Q: A helical glutamate on the target, a carrier domain-containing protein from Polynucleobacter, meets three consecutive backbone positions of this nanobody. What surrounds it?

Target: MLTFDNIISLIQDSLDGLYSASMIESKIQISDNTPLFGGQSNIDSMCFVALITDVEDGLCRSTGKDVFVVLSDIEELYPDSPVLTAGMLANYLVSLGND

Starting nanobody: QVQLQESGGGSVQAGGSLKLSCAASGRTFSDLPMGWFRQAPGQDREFVATIGPFGATYYADSVKGRFTISRDNAKNTGYLQMNSLKPEDTAVYYCAASNGWGRLRLETVDYWGQGTQVTVSS

Folding the sequences together gives this model.
Amino acid sequence: MLTFDNIISLIQDSLDGLYSASMIESKIQISDNTPLFGGQSNIDSMCFVALITDVEDGLCRSTGKDVFVVLSDIEELYPDSPVLTAGMLANYLVSLGND
Amino acid sequence: QVQLQESGGGSVQAGGSLKLSCAASGRTFSDLPMGWFRQAPGQDREFVATIGPFGATYYADSVKGRFTISRDNAKNTGYLQMNSLKPEDTAVYYCAASNGWGRLRLETVDYWGQGTQVTVSS
């Protein structure tokens, strides 16, 4: 059973990995409200896709299931938000991973 | 900075079709939601459609089923296919983009094109 907090940790681990790989310029310590993509974020679309791919792999390892994230579904879920936050992503991933 | 240039406007009879293009220059267009607004004479500028960087689309109710927004990120170009045009679609159409996420709103648009006239005769 995936929890919101488990997924927040997975996102954090993935961001730490992107920083270690020099794909992002700064370490990002996340909370629920931390912007991951959009005007306040320094993460471009290429790095965001890499983040999602890494999180996808982590979910597959944790659940034993093939979990596939469709980025446009996330956009459709949150059409009126000016940014995508870590909490928003985690809420989506909890639903996707426990399906 | 992003600079936007529209093309493809013109005159058409009701029931006809037009395809608008929006060429972007400057920064990478693929990271931004982009879309179209329109302004008829004596009216406020109104939302038409948005397409997100990952392909989600949003449409005003008045154009759903008739207009299709798309983008070709390799060419830094967005498109608006307009079918089944009506006289009330007559307006100046503006390409728009934002540094944000999600559906474009008039107050949060960061980049505007110059506009292209669309005229639909009865």

A: That is target E75, hydrogen-bonded by the binder's F54, G55 and A56 in CDR2, numbering sequentially along each chain. Binder F54 and CDR3's W101 cover a largely hydrophobic surface around target F37. All structures and outcomes here are computed predictions about the interface, not measurements.

Q: Evaluate the binder substitutions A56N and G100N: better, worse or equivalent?

A: Predicted worse. Binder A56 rests against target E75, while G100 grazes target G38, G39 and P82. The variant has no reliable pose, so its contacts are unknown. Asparagine may crowd the glycine's space, but neither substitution can be blamed alone.

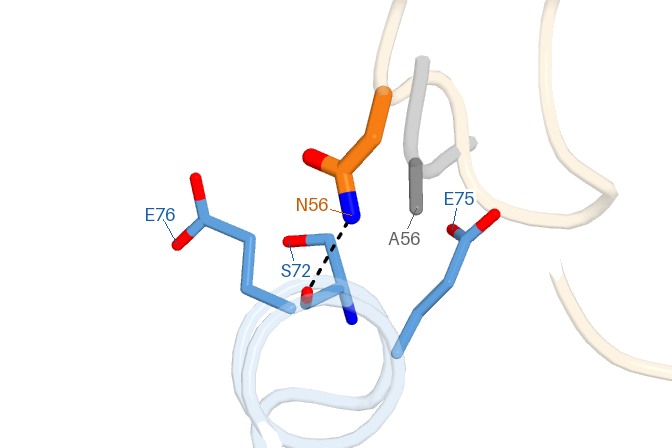
A56N is shown with the old side chain gray, the new one orange, and target S72, E75 and E76 blue. Throughout, dashed lines are the polar contacts of just the one model drawn; the description keeps to bonds found in a majority of the models.

Q: How does A56N with G102V compare with the incumbent, the best design so far?

A: It probably underperforms by a wide margin. Binder G102 skims target Y78, P79 and S81, and no dependable complex emerges once it and A56 change. Branched valine might distort the loop beside binder W101.

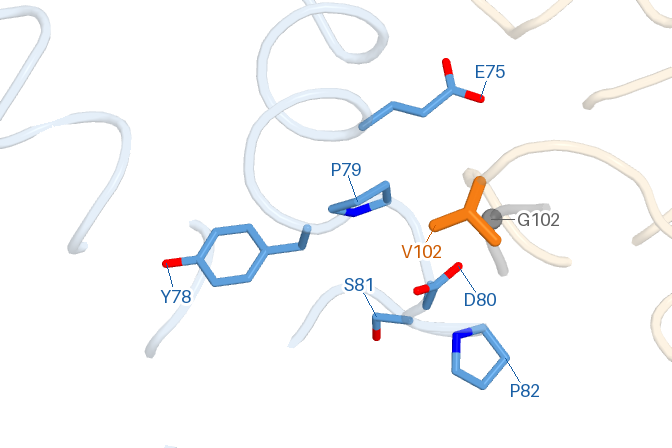
G102V is shown near target Y78, P79, D80 and S81.

Q: Is G52L with A56P bad news for binding?

A: Yes, predicted binding suffers greatly. Both original residues lie by target E75, G52 only just touching it. The new pose is uncertain, but leucine adds bulk, and proline lacks the backbone NH that could donate a hydrogen bond to the glutamate.

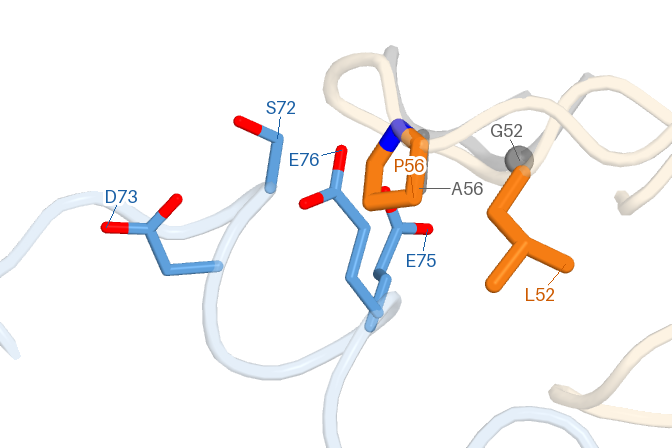
A56P and G52L are laid onto the incumbent's pose beside target S72, E75 and E76.

Q: I'm tempted to drop A56K with Y58Q. Would I miss a better binder?

A: No, drop it; modelled binding declines steeply. Binder Y58 lies against target P79 and hydrogen-bonds to the E75 backbone. Lysine near a glutamate sounds attractive, yet the variant finds no settled placement, perhaps partly because glutamine cannot replace the ring's packing.

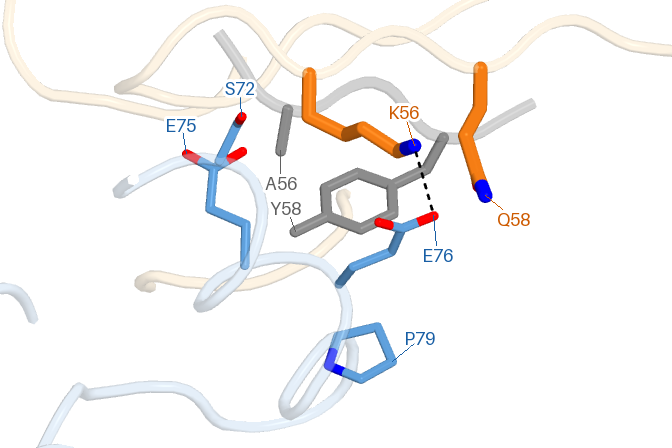
A56K and Y58Q appear with target S72, E75, E76 and P79.

Q: Evaluate G52V with G102F: better, worse or equivalent?

A: A worse binder, by prediction. These glycines lightly touch target E75 and the loop around P79, respectively. No trustworthy pose shows their replacements, though both places may need glycine's small size or backbone freedom.

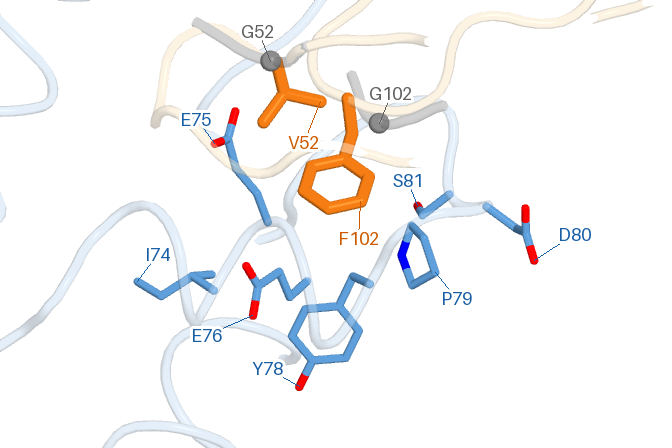
G102F and G52V are laid onto the incumbent's pose near target E75, Y78, P79 and S81.

Q: How does F54L with R103P fare against the incumbent?

A: It probably falls far short. Binder F54 contacts target F37, S45, F48, L71 and E75, while R103 bonds backbone to backbone with target P79 and forms a salt bridge with D80. The variant's placement is unresolved, but leucine offers less surface, and proline removes both the charge and the backbone NH.

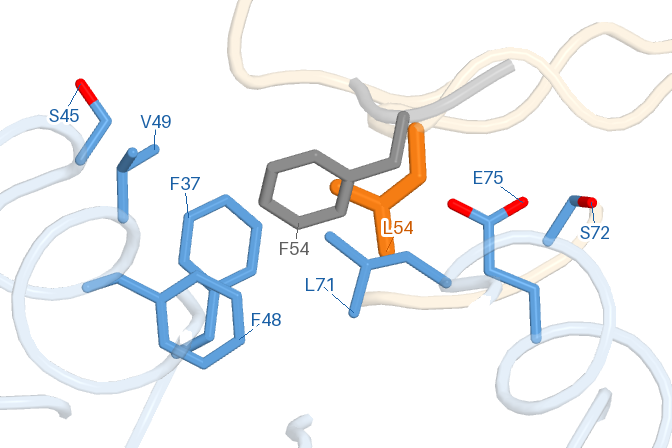
F54L is shown among target F37, F48, L71 and E75.

Q: Does D31R with P53R spell trouble?

A: Yes, expected binding drops sharply, with no convincing pose. Binder D31 in CDR1 hydrogen-bonds to target S45, and P53 sits against target F37. Long, charged arginines may fit poorly here, and losing proline may loosen CDR2.

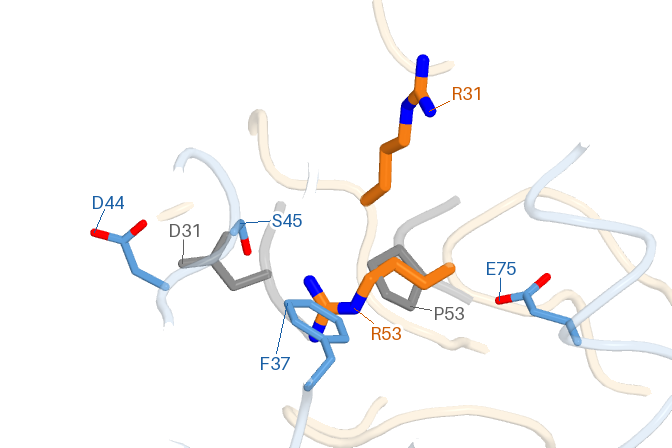
P53R and D31R appear beside target F37, D44 and S45.

Q: Would skipping P53K with F54E cost me a better binder?

A: No, predicted binding is far weaker. Both original residues press nonpolar rings against target F37. Their replacements cannot be placed reliably; burying charges on that surface would plausibly be costly.

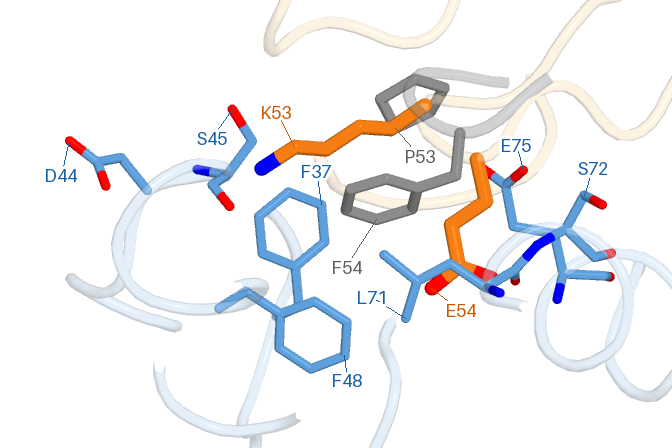
F54E and P53K are laid onto the incumbent's pose near target F37, F48, L71 and E75.

Q: Evaluate A56Y with L104P: better, worse or equivalent?

A: Predicted better, and this variant becomes the incumbent. Binder Y56 keeps the backbone bond to target E75 and extends its packing to S72 and E76. Binder position 104 has no steady target contact before or after, though proline may reshape CDR3. Binder W101 gains packing with target Y78, and R105 a salt bridge with target D80, while binder Y58 loses its contacts. Either substitution could be responsible.

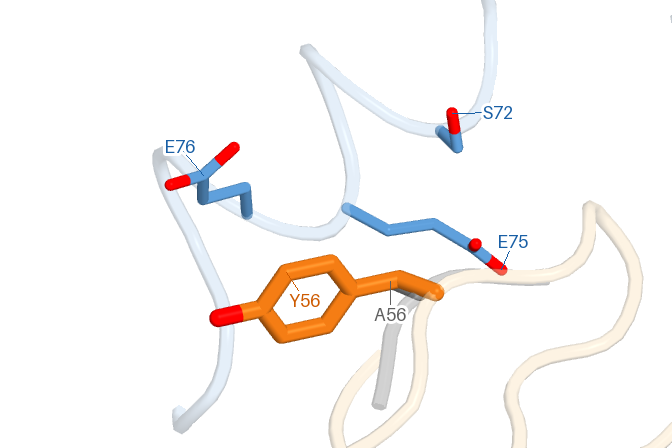
A56Y is shown beside target S72, E75 and E76.

Q: How does D31I with Y56S compare with that incumbent?

A: It probably outperforms it, and both substitutions carry forward. Binder D31 bonds to target S45 but sits near the like-charged D44. Isoleucine packs against S45 and bonds to it through the backbone, plausibly relieving repulsion. Binder S56 gives up target S72 but adds a hydrogen bond to E75. Binder F29 now touches target D44, Y58 regains target P79, and F54 loses target S45.

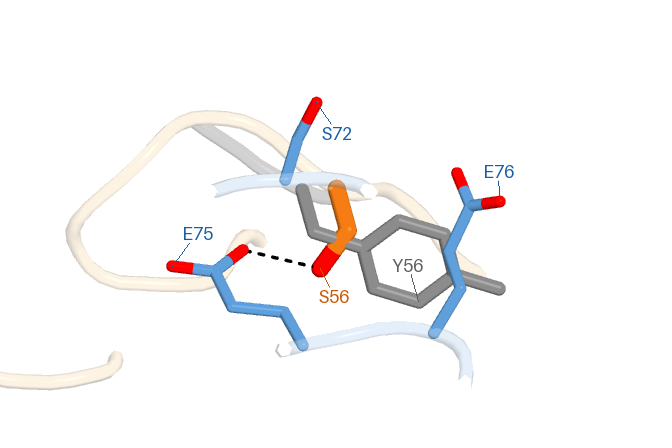
Y56S appears with target S72, E75 and E76.

Q: Is I31E with D110N bad news?

A: Yes, predicted binding suffers badly. Binder E31 still touches and hydrogen-bonds to target S45, but its backbone bond goes, as does binder F29's contact with target D44. Binder position 110 has no steady contact either way. Restoring negative charge near D44 is a plausible cause, though it is not isolated.

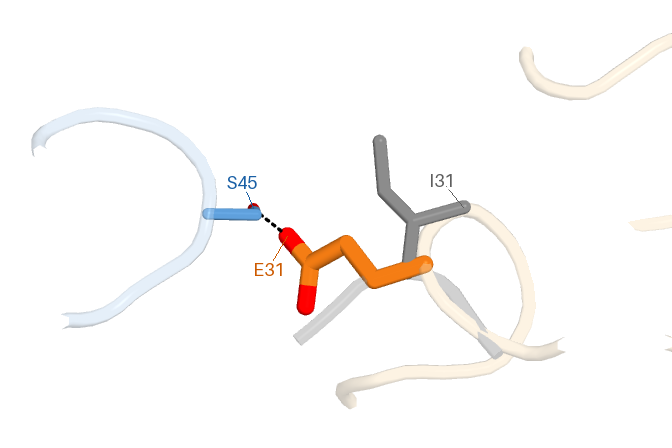
I31E is shown next to target S45.

Q: If I drop F29L with S56A, do I miss a better binder?

A: Yes, keep it; it is predicted to bind better and becomes the incumbent. Binder F29 lies along target N42, I43 and D44, whereas leucine keeps D44 and adds a backbone-to-backbone bond with S45. Binder A56 retains its backbone bond and packing with target E75, losing serine's extra bond and the E76 contact. A better-seated CDR1 may outweigh those losses.

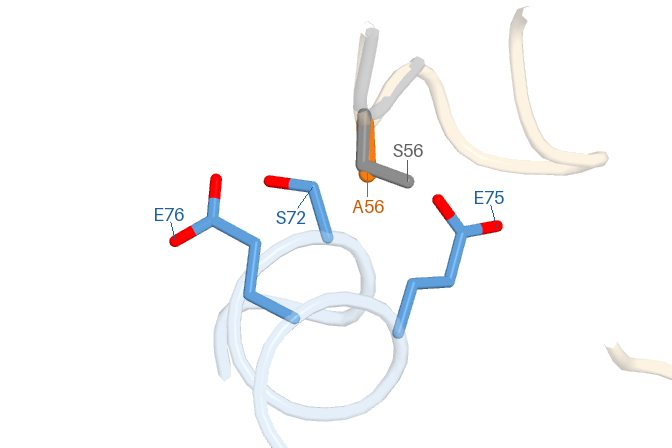
S56A appears beside target S72, E75 and E76.

Q: Evaluate F54V with R103E: better, worse or equivalent?

A: Far worse in the predictions, with no reliable pose. Valine probably cannot span target F37, F48, V49 and L71 as phenylalanine does. Glutamate also replaces the positive partner of target D80 with a like charge.

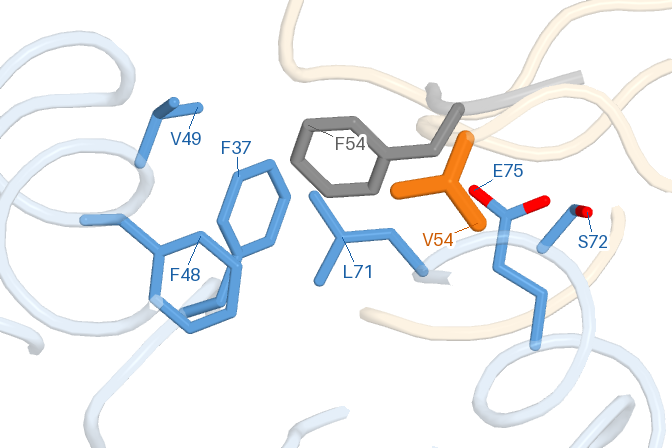
F54V is laid onto the incumbent's pose among target F37, F48, V49 and L71.

Q: How does G52S with G55Y measure up to the incumbent?

A: It probably underperforms severely. Binder G52 brushes target E75, and G55 bonds to it through the backbone. The new arrangement is uncertain, but side chains here may disturb the turn that holds the glutamate.

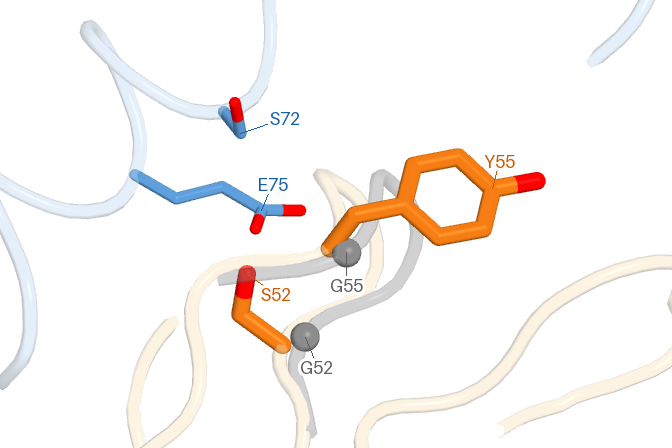
G55Y and G52S are laid onto the incumbent's pose by target S72 and E75.

Q: Does I31V with F54T hurt binding?

A: Yes, heavily, by prediction. Binder I31 rests on target S45 and F54 on the hydrophobic patch, and the variant has no dependable placement. Valine is the milder change, so swapping the ring for small, polar threonine is the likelier cause.

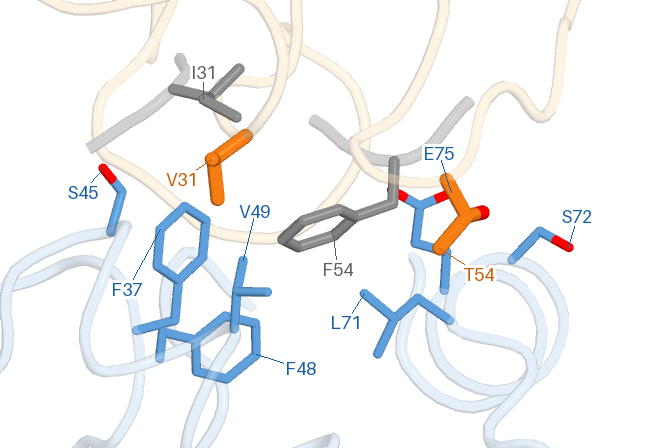
F54T and I31V appear with target F37, S45, F48 and L71.

Q: Would leaving out Y58P with R105K mean missing a better binder?

A: No, computed binding falls a long way. Binder Y58 leans on target P79, and R105 pairs with target D80. Lysine keeps the charge, whereas proline removes the aromatic ring and may disrupt its strand, but no credible pose settles the question.

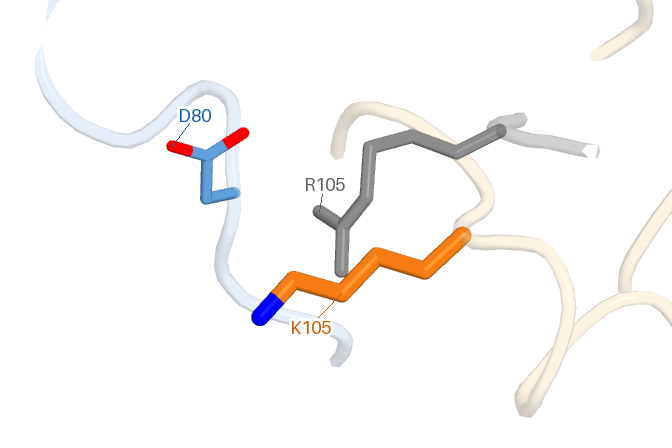
R105K is shown with target D80.

Q: Evaluate P53V with G100M: better, worse or equivalent?

A: Predicted much worse. Binder P53 meets target F37, and G100 skirts target F37, G38, G39 and P82. The new contacts are unresolved; valine may relax the CDR2 turn, and methionine may lack room.

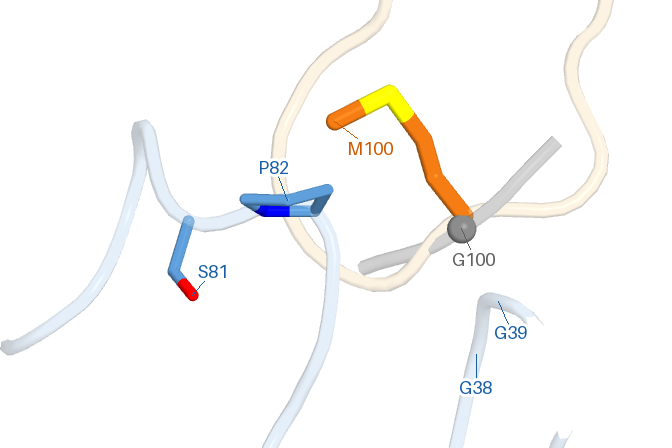
G100M appears near target G38, G39, S81 and P82.

Q: Which design comes out best overall?

A: The one carrying F29L, D31I and L104P, with position 56 back at alanine. It is predicted to bind far better than the start, with a confidently modelled interface.

Final nanobody: QVQLQESGGGSVQAGGSLKLSCAASGRTLSILPMGWFRQAPGQDREFVATIGPFGATYYADSVKGRFTISRDNAKNTGYLQMNSLKPEDTAVYYCAASNGWGRPRLETVDYWGQGTQVTVSS

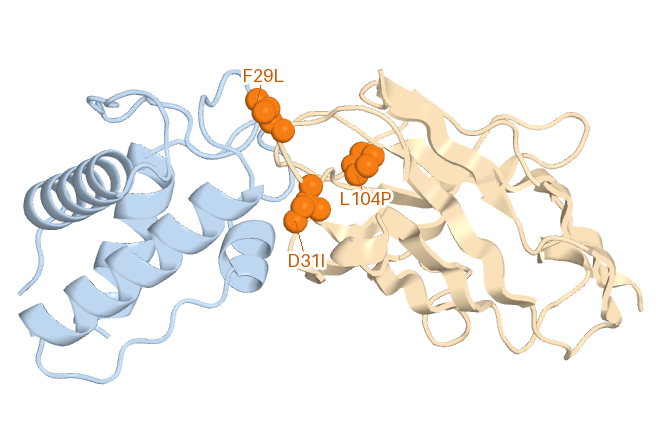
The final complex shows the target in pale blue and the binder in pale orange, with side chains that differ from the start as orange spheres.

Q: What does this target want from a binder?

A: The predictions favor aromatic bulk on its hydrophobic surface: binder F54 against target F37, F48, V49 and L71, and W101, which is never varied, against target F37, I74, Y78, V83 and L84. They favor a CDR2 backbone that holds target E75, with alanine, serine or tyrosine accommodated at binder position 56. Binder R103 and R105 supply positive charge for target D80, while nonpolar L29 and I31 sit by target D44 and S45, making backbone bonds to the serine.

They disfavor negative charge at binder position 31, replacing P53, F54 or R103, and adding side chains at glycines 52, 55, 100 and 102. Because every variant pairs two substitutions, these single-position preferences remain inferences.